Mutating an antibody Fv against a Halanaerobium phosphocarrier protein

The starting design is an antibody Fv that sits against a helical face of a phosphocarrier protein from an unclassified Halanaerobium. All structures and binding effects here are computed estimates that only experiments could confirm.

Target: MIEKKIKIKNNNFLRAHYVAEFVNKSISYKSNITIAFDKKEVNAKNIIEVMNLRLDIDNKIEIKASGEDEKTAVIELKAFVNDETKTTNN

Starting design: VH: EVKLLESGPGLVQPSQTLSLTCTVSGFSLTKYGVSWVRQPPGKGLEWIAAIMNNGNIQYNSALKSRLSINRDTSKSQVFLKMNSLQTEDTAIYFCTRSVQFGGPDYWGPGTMVTVSS VL: DIQMTQSPPSLSASLGDKVTITCQASQDVIFLLAWYQQKPGKAPRQLIRYADMLDLGTPSRFSGSGSGRDFSFSISNVASEDIASYYCLQAFIGSTFGAGTKLEIK

Backbone model:
Amino acid sequence: MIEKKIKIKNNNFLRAHYVAEFVNKSISYKSNITIAFDKKEVNAKNIIEVMNLRLDIDNKIEIKASGEDEKTAVIELKAFVNDETKTTNN
Amino acid sequence: EVKLLESGPGLVQPSQTLSLTCTVSGFSLTKYGVSWVRQPPGKGLEWIAAIMNNGNIQYNSALKSRLSINRDTSKSQVFLKMNSLQTEDTAIYFCTRSVQFGGPDYWGPGTMVTVSS
Amino acid sequence: DIQMTQSPPSLSASLGDKVTITCQASQDVIFLLAWYQQKPGKAPRQLIRYADMLDLGTPSRFSGSGSGRDFSFSISNVASEDIASYYCLQAFIGSTFGAGTKLEIK
């Protein structure tokens, strides 16, 4: 299991399409992936659970991955979360 | 460049099995799913089935008992089978690139399948 | 499966009009709704996904809105190249197309 603490640098998770893209990216990994925030731990592959976190700028989260691609999953999801150029490209 | 190309028999008889192949390029089947959509002549679009990037399979529930979808990721191919064909299965069949929750974003040109005796 | 009720089945508009097409889902699809354009003899093209997100290359006169069960698609300043059939698609649980709307220019 690998885990990474991340401070959210933008308000992208308040946007519906961003949540959908994040969840779809999470689904592409074989690892089990969870997000911990505010005493909640949710399945990063469940769009309703992720959307209900209401993540916003300056929130601190922890992404945990366990499986054969756990290292790749954490690295790429961290990059996705704070990639400001992603919001300007379709 | 993302491309999808359908191939199949064109003409089939009732009660036979339809076999369609979608050959894709410009993306990996491990990163994007493929969906099948059909359109009877002069009618609307009907989503049939998908195999997603993680291998999960989804079927249109009205057709599910007659459908089988699988893929060969190393050959960049997706296969659709539909059993017990009837004349109302006559349609253009499209394969499409899909992401979970986003729907088809790139489409093949479609292949006409006519079910007739 | 989730049913999509799309209306109207056809529209006739003058150049420069604003037209609106609606889709209603049989159950909550959150915002997981896309809109497609199909010109005669062509494969469909995705114009909008996630209810309101325009695909790259979609003119800004196209717009989408809605959430939950009720969704709208609008074309402002209708042009002759907009002659096509339009379909909504829910992408939450499997996928389901609406029945379509044929747009004609008079």
């Amino acid at each position: 299991m690998i885990e990474k603490k991340i401070k959210i640098k933008n308000n992208n998770f308040l946007r519906a399409h961003y949540v959908a893209e994040f969840v779809n990216k999470s689904i592409s990994y074989k690892s089990n992936i969870t997000i911990a925030f505010d005493k909640k731990e949710v399945n990063a592959k469940n769009i309703i659970e992720v959307m209900n976190l209401r993540l916003d700028i300056d929130n601190k989260i922890e992404i945990k991955a366990s499986g054969e691609d756990e290292k790749t999953a954490v690295i790429e999801l961290k990059a996705f979360v704070n990639d400001e150029t992603k919001t300007t490209n379709n | 460049e993302v491309k999808l190309l359908e191939s199949g028999p064109g003409l089939v008889q009732p009660s036979q099995t339809l076999s369609l192949t979608c050959t894709v390029s410009g993306f990996s089947l491990t990163k994007y799913g493929v969906s099948w959509v059909r359109q009877p002549p002069g009618k609307g679009l009907e989503w049939i089935a998908a195999i997603m990037n993680n291998g999960n399979i989804q079927y249109n529930s009205a057709l599910k008992s007659r459908l089988s979808i699988n893929r060969d990721t190393s050959k960049s191919q997706v296969f659709l089978k539909m059993n017990s064909l009837q004349t109302e299965d006559t349609a253009i069949y499209f394969c499409t690139r899909s992401v979970q929750f986003g729907g088809p974003d790139y489409w093949g040109p479609g292949t006409m399948v006519t079910v007739s005796s | 499966d989730i049913q999509m009720t799309q209306s109207p089945p056809s529209l006739s508009a003058s150049l420069g009009d604003k037209v609106t097409i609606t889709c209603q889902a049989s159950q909550d699809v959150i915002f997981l709704l896309a809109w497609y354009q199909q010109k005669p003899g062509k494969a469909p093209r995705q114009l909008i996904r996630y209810a309101d997100m325009l695909d790259l290359g979609t003119p800004s006169r196209f717009s989408g809105s809605g959430s939950g069960r009720d969704f709208s698609f609008s074309i402002s300043n209708v042009a002759s190249e907009d002659i096509a059939s339009y379909y909504c698609l829910q992408a939450f649980i499997g996928s389901t197309f609406g029945a379509g709307t044929k747009l004609e220019i008079k």

HC and LC mark the binder's heavy and light chains, and unprefixed residues belong to the target. Numbering is sequential along each chain, not by an antibody scheme.

HC Phe101 rests on the target's Val23, Ile27 and Ile47, while HC Gln100 makes a backbone hydrogen bond to Asn24. The LC loops cover Ala16, His17, Ala20 and Glu21, along with a hydrophobic patch of Ile47, Ile48 and Met51. This design is the initial reference, and each mutant is built on and compared with the reference of the moment.

The first mutant is LC p.Tyr50Met + LC p.Leu56Ser + LC p.Phe92Ile. LC Tyr50 lies against His17, Ala20 and Glu21, LC Phe92 meets Ile48, and LC Leu56 has no steady partner. Should the binder carry these mutations, its predicted affinity will fall. No reliable pose emerges; losing both aromatic rings may leave too little packing surface. The reference stays.

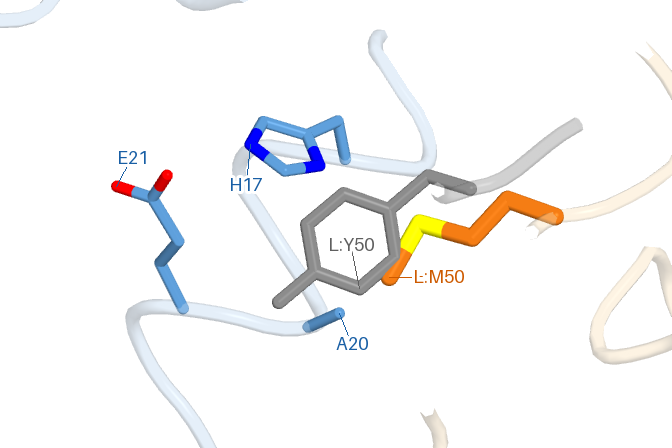
LC p.Tyr50Met beside target His17, Ala20 and Glu21, with the old side chain gray, the new one orange and target residues blue. Here and below, any dashes link polar atoms that lie close in one sampled model; some don't hold up in repeat predictions, and the text doesn't count them.

The binder is changed by LC p.Ile30Thr + LC p.Leu32Ile + LC p.Tyr50His. LC Ile30 touches Met51, LC Leu32 touches Ile47, and LC Tyr50 covers His17, Ala20 and Glu21. What follows for predicted binding is impairment. The pose is uncertain, though smaller, more polar side chains at LC 30 and 50 plausibly weaken hydrophobic packing.

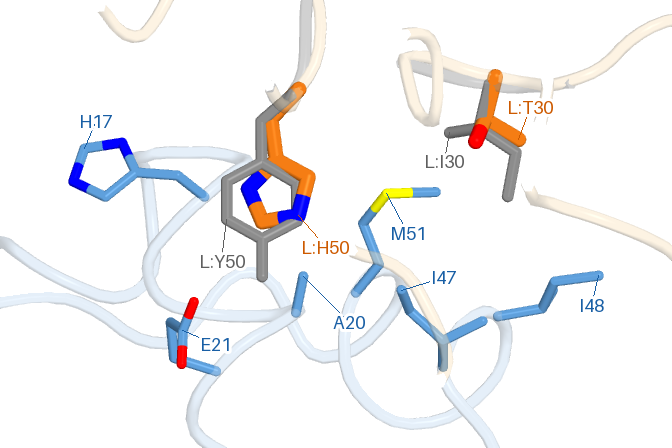
LC p.Tyr50His + LC p.Ile30Thr, overlaid on the reference pose, with target His17, Ala20, Glu21 and Met51.

Tried HC p.Val99Lys + HC p.Phe101Leu + LC p.Phe31Gly, where HC Val99 grazes Asn24, HC Phe101 sits on Val23, Ile27 and Ile47, and LC Phe31 on Ala16, Ala20 and Met51; binding drops, per model. The mutant cannot be placed with confidence. The missing rings or the added charge could be responsible.

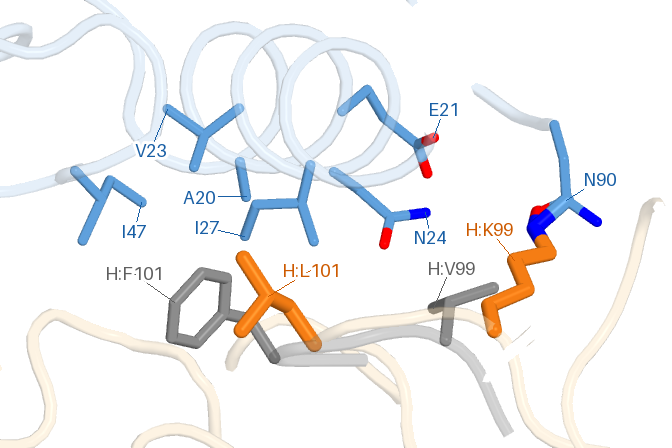
HC p.Phe101Leu + HC p.Val99Lys with target Val23, Asn24, Ile27 and Ile47.

Note on LC p.Phe31Tyr + LC p.Tyr50Arg + LC p.Leu56Asp, which replaces the ring on Ala16, Ala20 and Met51, the ring on His17, Ala20 and Glu21, and a leucine without steady contact: predicted binding goes down. Arginine could in principle pair with Glu21, but no dependable pose supports that.

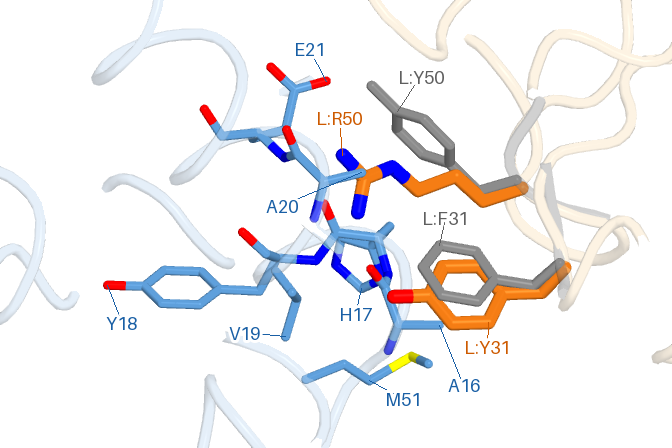
LC p.Phe31Tyr + LC p.Tyr50Arg, overlaid on the reference pose, with target Ala16 through Glu21 and Met51.

In HC p.Asp105Gly + LC p.Asp55Asn, neither outgoing aspartate holds a steady target contact. This binder is expected to bind far more avidly than the reference, and replaces it. LC Asn55 settles against Asn89, and HC Gly105 grazes Asn90. HC Arg97 now hydrogen-bonds to the backbone of both, and HC Val99 meets Asn90 as LC Met53 leaves it. Removing negative charge probably helps the target's C-terminal tail, with its terminal carboxylate, to approach.

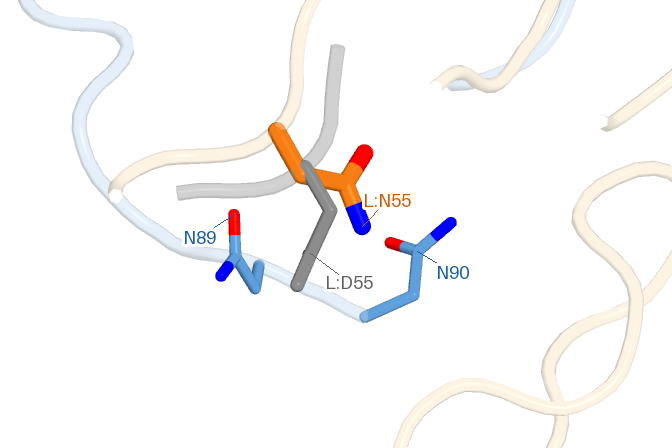
LC p.Asp55Asn with target Asn89 and Asn90.

Next is HC p.Ser98Thr + HC p.Gln100Leu + LC p.Met53Ile. HC Ser98 has no steady partner, HC Gln100 makes its backbone bond to Asn24, and LC Met53 touches His17. Should the binder carry these, its computed affinity will fall sharply. Both contacts survive and HC Leu100 adds Ile27, while LC Arg49 loses a hydrogen bond to Asn89. These modest shifts do not explain so large a drop.

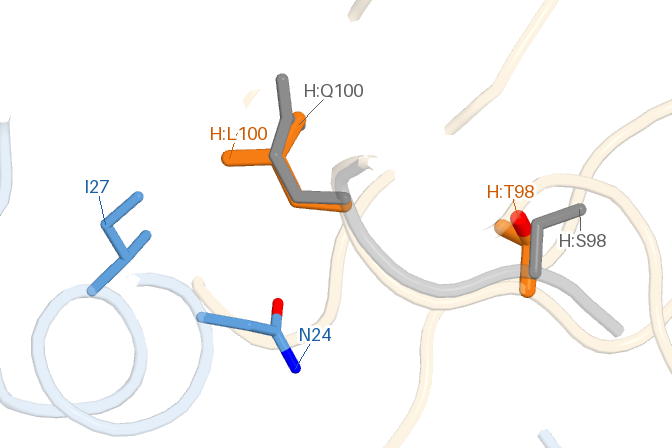
HC p.Gln100Leu + HC p.Ser98Thr with target Asn24 and Ile27.

The binder is changed by HC p.Met52Trp + HC p.Gln100Leu + HC p.Gly102Ala. HC Met52 makes no lasting contact, HC Gln100 bonds to Asn24, and HC Gly102 brushes Asn90. What follows for modelled binding is enhancement, and this becomes the reference. HC Leu100 and HC Phe101 both gain packing against Asn24 and Ile27, and LC Gln46 hydrogen-bonds to Asn90, although HC Arg97 releases Asn89 and LC Tyr50 leaves Glu21. Better nonpolar coverage of the helix may contribute, but the previous mutant has the same leucine, so context matters.

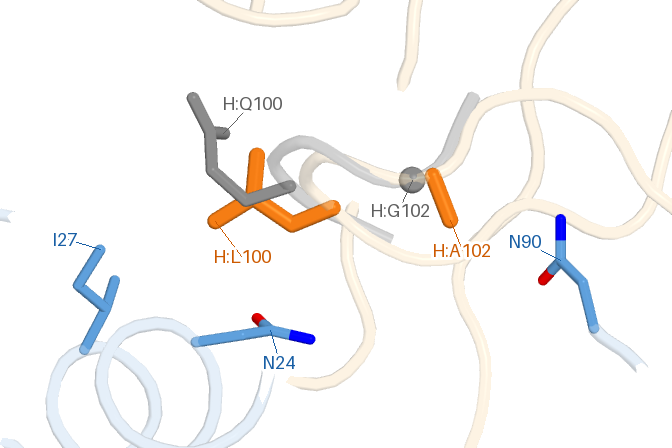
HC p.Gln100Leu + HC p.Gly102Ala with target Asn24, Ile27 and Asn90.

Tried HC p.Leu100Ser + LC p.Phe31Tyr, where the leucine covers Asn24 and Ile27 and the phenylalanine covers Ala16, Ala20 and Met51; binding drops, per model. HC Ser100 makes a backbone bond to Asn24, LC Tyr31 bonds to the Ala16 backbone, and LC Arg49 forms a salt bridge with Glu21. These polar gains apparently fail to repay the losses, which include HC 100 on Ile27, HC Phe101 on Val23 and Asn24, and the LC Gln46 bond to Asn90.

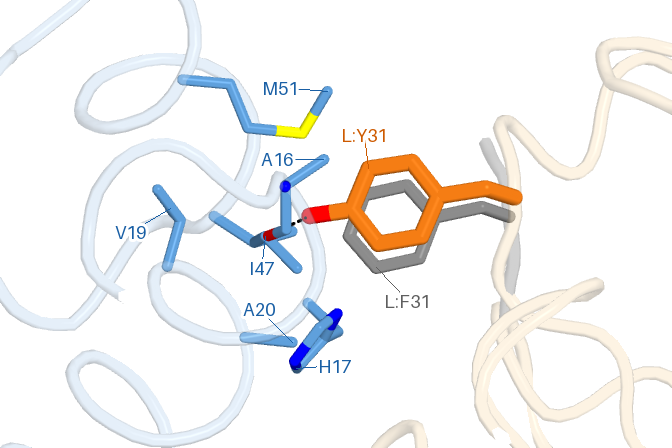
LC p.Phe31Tyr with target Ala16, Ala20 and Met51.

Note on HC p.Leu100Thr + HC p.Gly105Gln + LC p.Tyr50Gln, which replaces the leucine on Asn24 and Ile27, the glycine brushing Asn90, and the tyrosine on His17 and Ala20: predicted binding goes far down. Without a trustworthy pose, lost helix packing and crowding of the tail are only guesses.

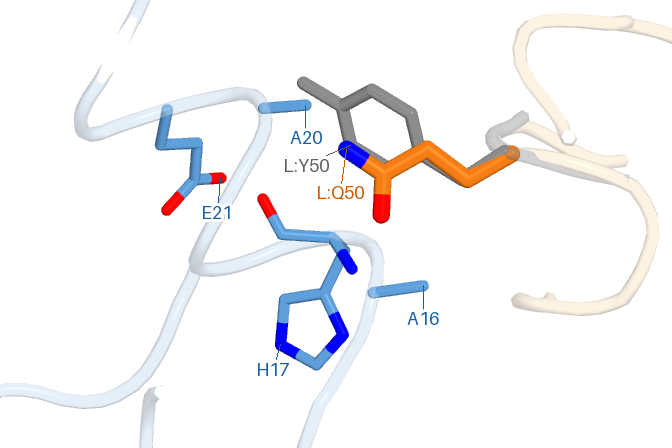
LC p.Tyr50Gln, overlaid on the reference pose, with target Ala16, His17, Ala20 and Glu21.

In LC p.Phe31Leu + LC p.Arg49Gly + LC p.Asn55Glu, the outgoing phenylalanine touches Ala16, Ala20 and Met51, the framework arginine bonds to the Thr88 backbone, and the asparagine grazes Asn89. This binder is predicted to bind about as avidly as the reference, which stays. LC Leu31 keeps only Ala16, LC Gly49 loses contact, and LC Glu55 skims the tail. HC Arg97 and HC Val99 also release Asn90. The contacts do not explain why this costs so little.

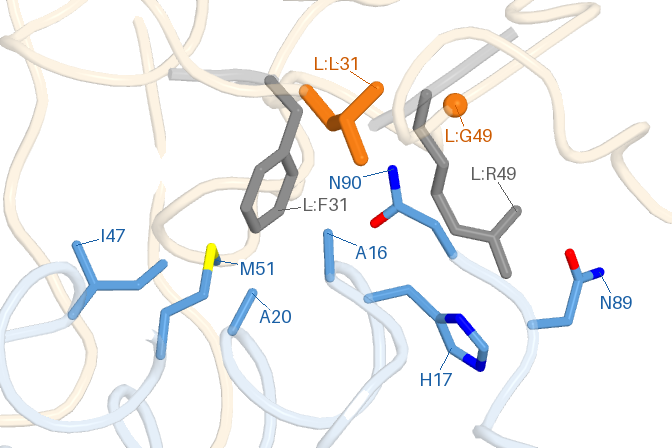
LC p.Phe31Leu + LC p.Arg49Gly with target Ala16, Ala20, Met51, Asn89 and Asn90.

Next is HC p.Leu100Phe + HC p.Gly105Asp + LC p.Phe31Trp. The leucine lies on Asn24 and Ile27, the glycine skims Asn90, and the phenylalanine covers Ala16, Ala20 and Met51. Should the binder carry these, its predicted affinity will fall steeply. HC Phe100 keeps only Ile27, LC Trp31 trades Met51 for His17, and HC Arg97 and HC Val99 lose Asn90. The restored aspartate may repel the tail, though the bulkier rings could also fit poorly.

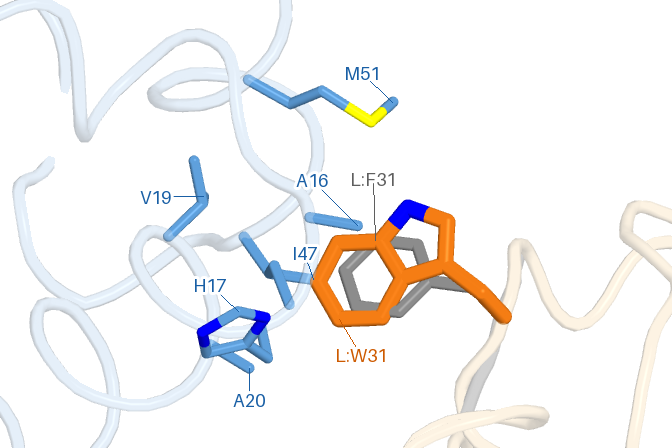
LC p.Phe31Trp with target Ala16, His17, Ala20 and Met51.

The binder is changed by HC p.Asn54Leu + HC p.Phe101Trp + LC p.Ile30Leu. HC Asn54 hydrogen-bonds to the Ile27 backbone and touches Ser28, HC Phe101 covers Val23, Asn24 and Ile27, and LC Ile30 meets Met51. What follows for computed binding is impairment. HC Trp101 adds Ile47, but LC Leu30 only grazes Ile47 and Ile48. HC Leu54 keeps Ser28 without the hydrogen bond, which a leucine side chain cannot make, and that is a plausible cost.

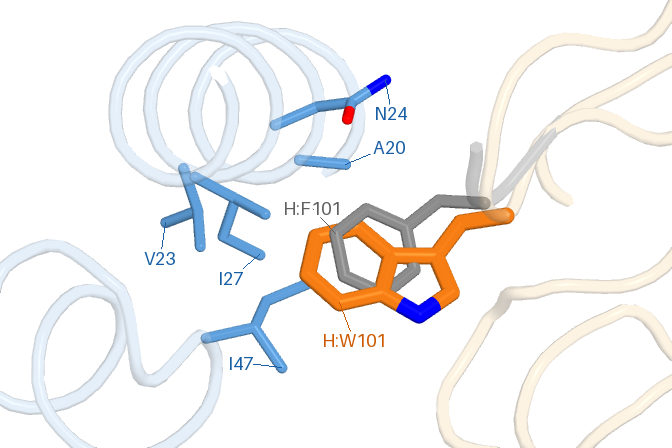
HC p.Phe101Trp with target Ala20, Val23, Asn24, Ile27 and Ile47.

Tried HC p.Pro104Ile + LC p.Leu32Tyr, where the proline lightly touches Asn90 and the leucine rests on Ile47; binding drops sharply, per model. No clear pose results. Proline may be shaping the third HC loop, and tyrosine may be too large beside Ile47.

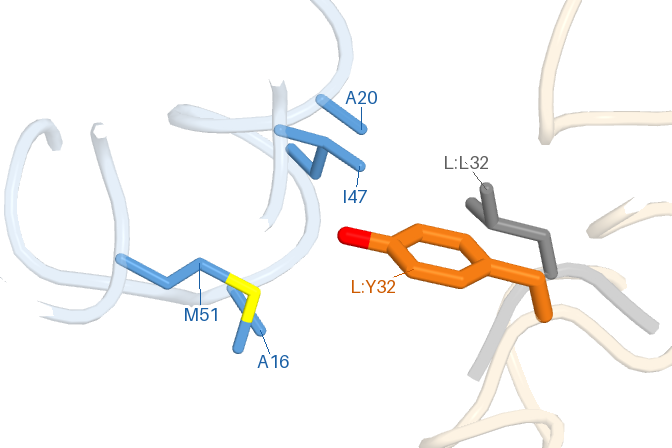
LC p.Leu32Tyr with target Ala16, Ala20, Ile47 and Met51.

Note on HC p.Ala102Ile + HC p.Tyr106Asn + LC p.Leu32Ile, where the alanine grazes Asn90, the tyrosine lies against it, and the leucine meets Ile47: modelled binding goes down. Neither new HC residue holds the target, LC Ile32 only brushes Ala20 and Ile47, and HC Arg97 and LC Gln46 lose their bonds to Asn90. Removing the ring may open one wall of the tail's pocket.

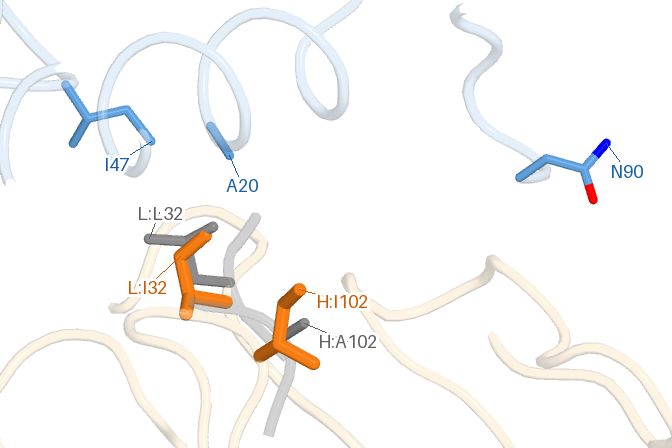
LC p.Leu32Ile + HC p.Ala102Ile with target Ala20, Ile47 and Asn90.

In HC p.Ser98Thr + LC p.Ile30Leu + LC p.Ala91Asn, only the outgoing isoleucine has a steady contact, with Met51. This binder is expected to bind more avidly than the reference, and takes its place. LC Leu30 moves onto Ile48 and HC Ala102 closes on Asn90, while LC Gln46 loses its bond there. Leucine's branching may suit the hydrophobic patch in this setting; the other mutations, still out of contact, could adjust loop shape.

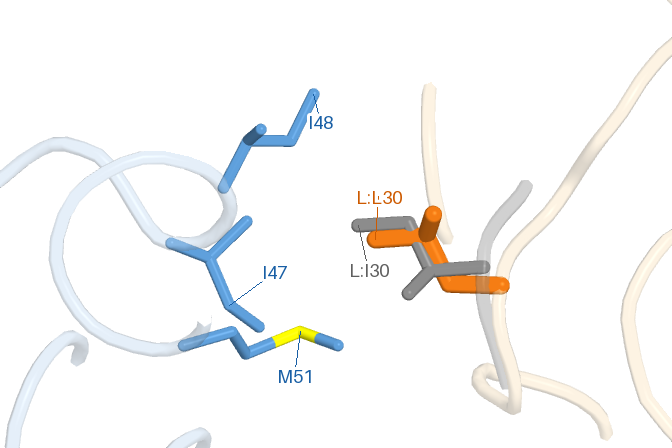
LC p.Ile30Leu with target Ile47, Ile48 and Met51.

Next is HC p.Arg97Gln + HC p.Leu100Ile + LC p.Phe31Tyr. The arginine bonds to the Asn90 backbone, the leucine touches Ile27, and the phenylalanine covers Ala16, Ala20 and Met51. Should the binder carry these, its predicted affinity will fall greatly. The pose is unresolved, but losing a positive charge beside the target's C-terminus is a reasonable suspect.

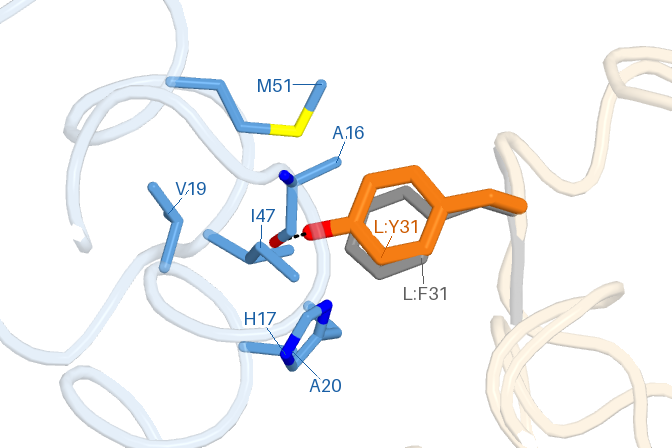
LC p.Phe31Tyr with target Ala16, His17, Ala20 and Met51.

The binder is changed by HC p.Ala102Val + LC p.Phe31Ile + LC p.Met53Ile. The alanine touches Asn90, the phenylalanine Ala16, Ala20 and Met51, and the methionine His17. What follows for predicted binding is enhancement, and the mutations are kept. HC Val102 holds Asn90, LC Ile31 covers Ala16 and His17, and LC Ile53 stays on His17. HC Pro104 and LC Gln46 gain hydrogen bonds to Asn90, LC Leu30 takes over Ile47 from LC Leu32, and LC Leu56 releases Asn89. A snugger enclosure of Asn90 may explain the gain.

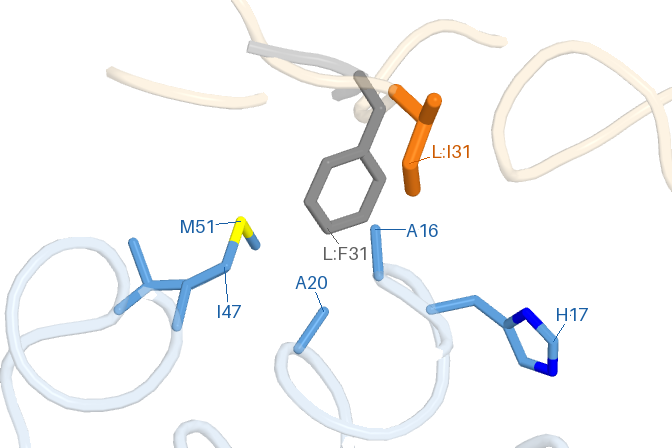
LC p.Phe31Ile with target Ala16, His17, Ala20, Ile47 and Met51.

This mutant is the best overall, with a confidently modelled interface and far better predicted binding than the start.

Final design: VH: EVKLLESGPGLVQPSQTLSLTCTVSGFSLTKYGVSWVRQPPGKGLEWIAAIWNNGNIQYNSALKSRLSINRDTSKSQVFLKMNSLQTEDTAIYFCTRTVLFVGPGYWGPGTMVTVSS VL: DIQMTQSPPSLSASLGDKVTITCQASQDVLILLAWYQQKPGKAPRQLIRYADILNLGTPSRFSGSGSGRDFSFSISNVASEDIASYYCLQNFIGSTFGAGTKLEIK

Its HC carries p.Met52Trp + p.Ser98Thr + p.Gln100Leu + p.Gly102Val + p.Asp105Gly, and its LC carries p.Ile30Leu + p.Phe31Ile + p.Met53Ile + p.Asp55Asn + p.Ala91Asn. HC Thr98, HC Leu100 and LC Ile53 together fare badly on an earlier background, so a grouped result is no verdict on any single mutation.

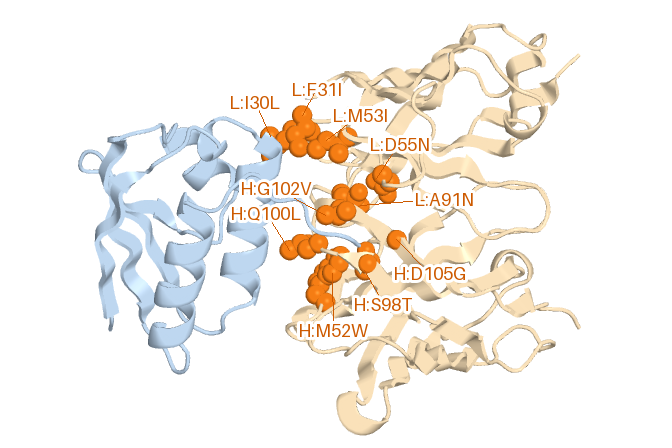
The whole final complex, with the target pale blue, the binder pale orange and side chains that differ from the start as orange spheres.

The predictions favor a binder that covers the target's helices while enclosing its C-terminal Asn90. Around that tail, they favor hydrogen bonds from HC Arg97, LC Gln46 and the backbone at HC Gly103 and HC Pro104, with packing from HC Val99, HC Tyr106 and a compact nonpolar side chain at HC 102. The largest gain comes with neutral residues replacing the aspartates at HC 105 and LC 55, although one mutant tolerates glutamate at the latter.

On the helices, they favor leucine at HC 100 against Ile27, phenylalanine at HC 101 across Ala20, Val23, Asn24 and Ile27, and a hydrogen-bond donor at HC 54. Tyrosine suits LC 50, over His17, Ala20 and Glu21. Branched aliphatic side chains suit LC 31 and LC 53 beside His17, while LC Leu30 and LC Phe92 cover the patch around Ile48.

With the caveat that mutations come in groups, the predictions argue against replacing LC Tyr50, LC Leu32 or HC Phe101, enlarging the ring at LC 31, putting small polar residues at HC 100, restoring aspartate at HC 105, or removing the HC arginine, proline or tyrosine that line the tail's pocket.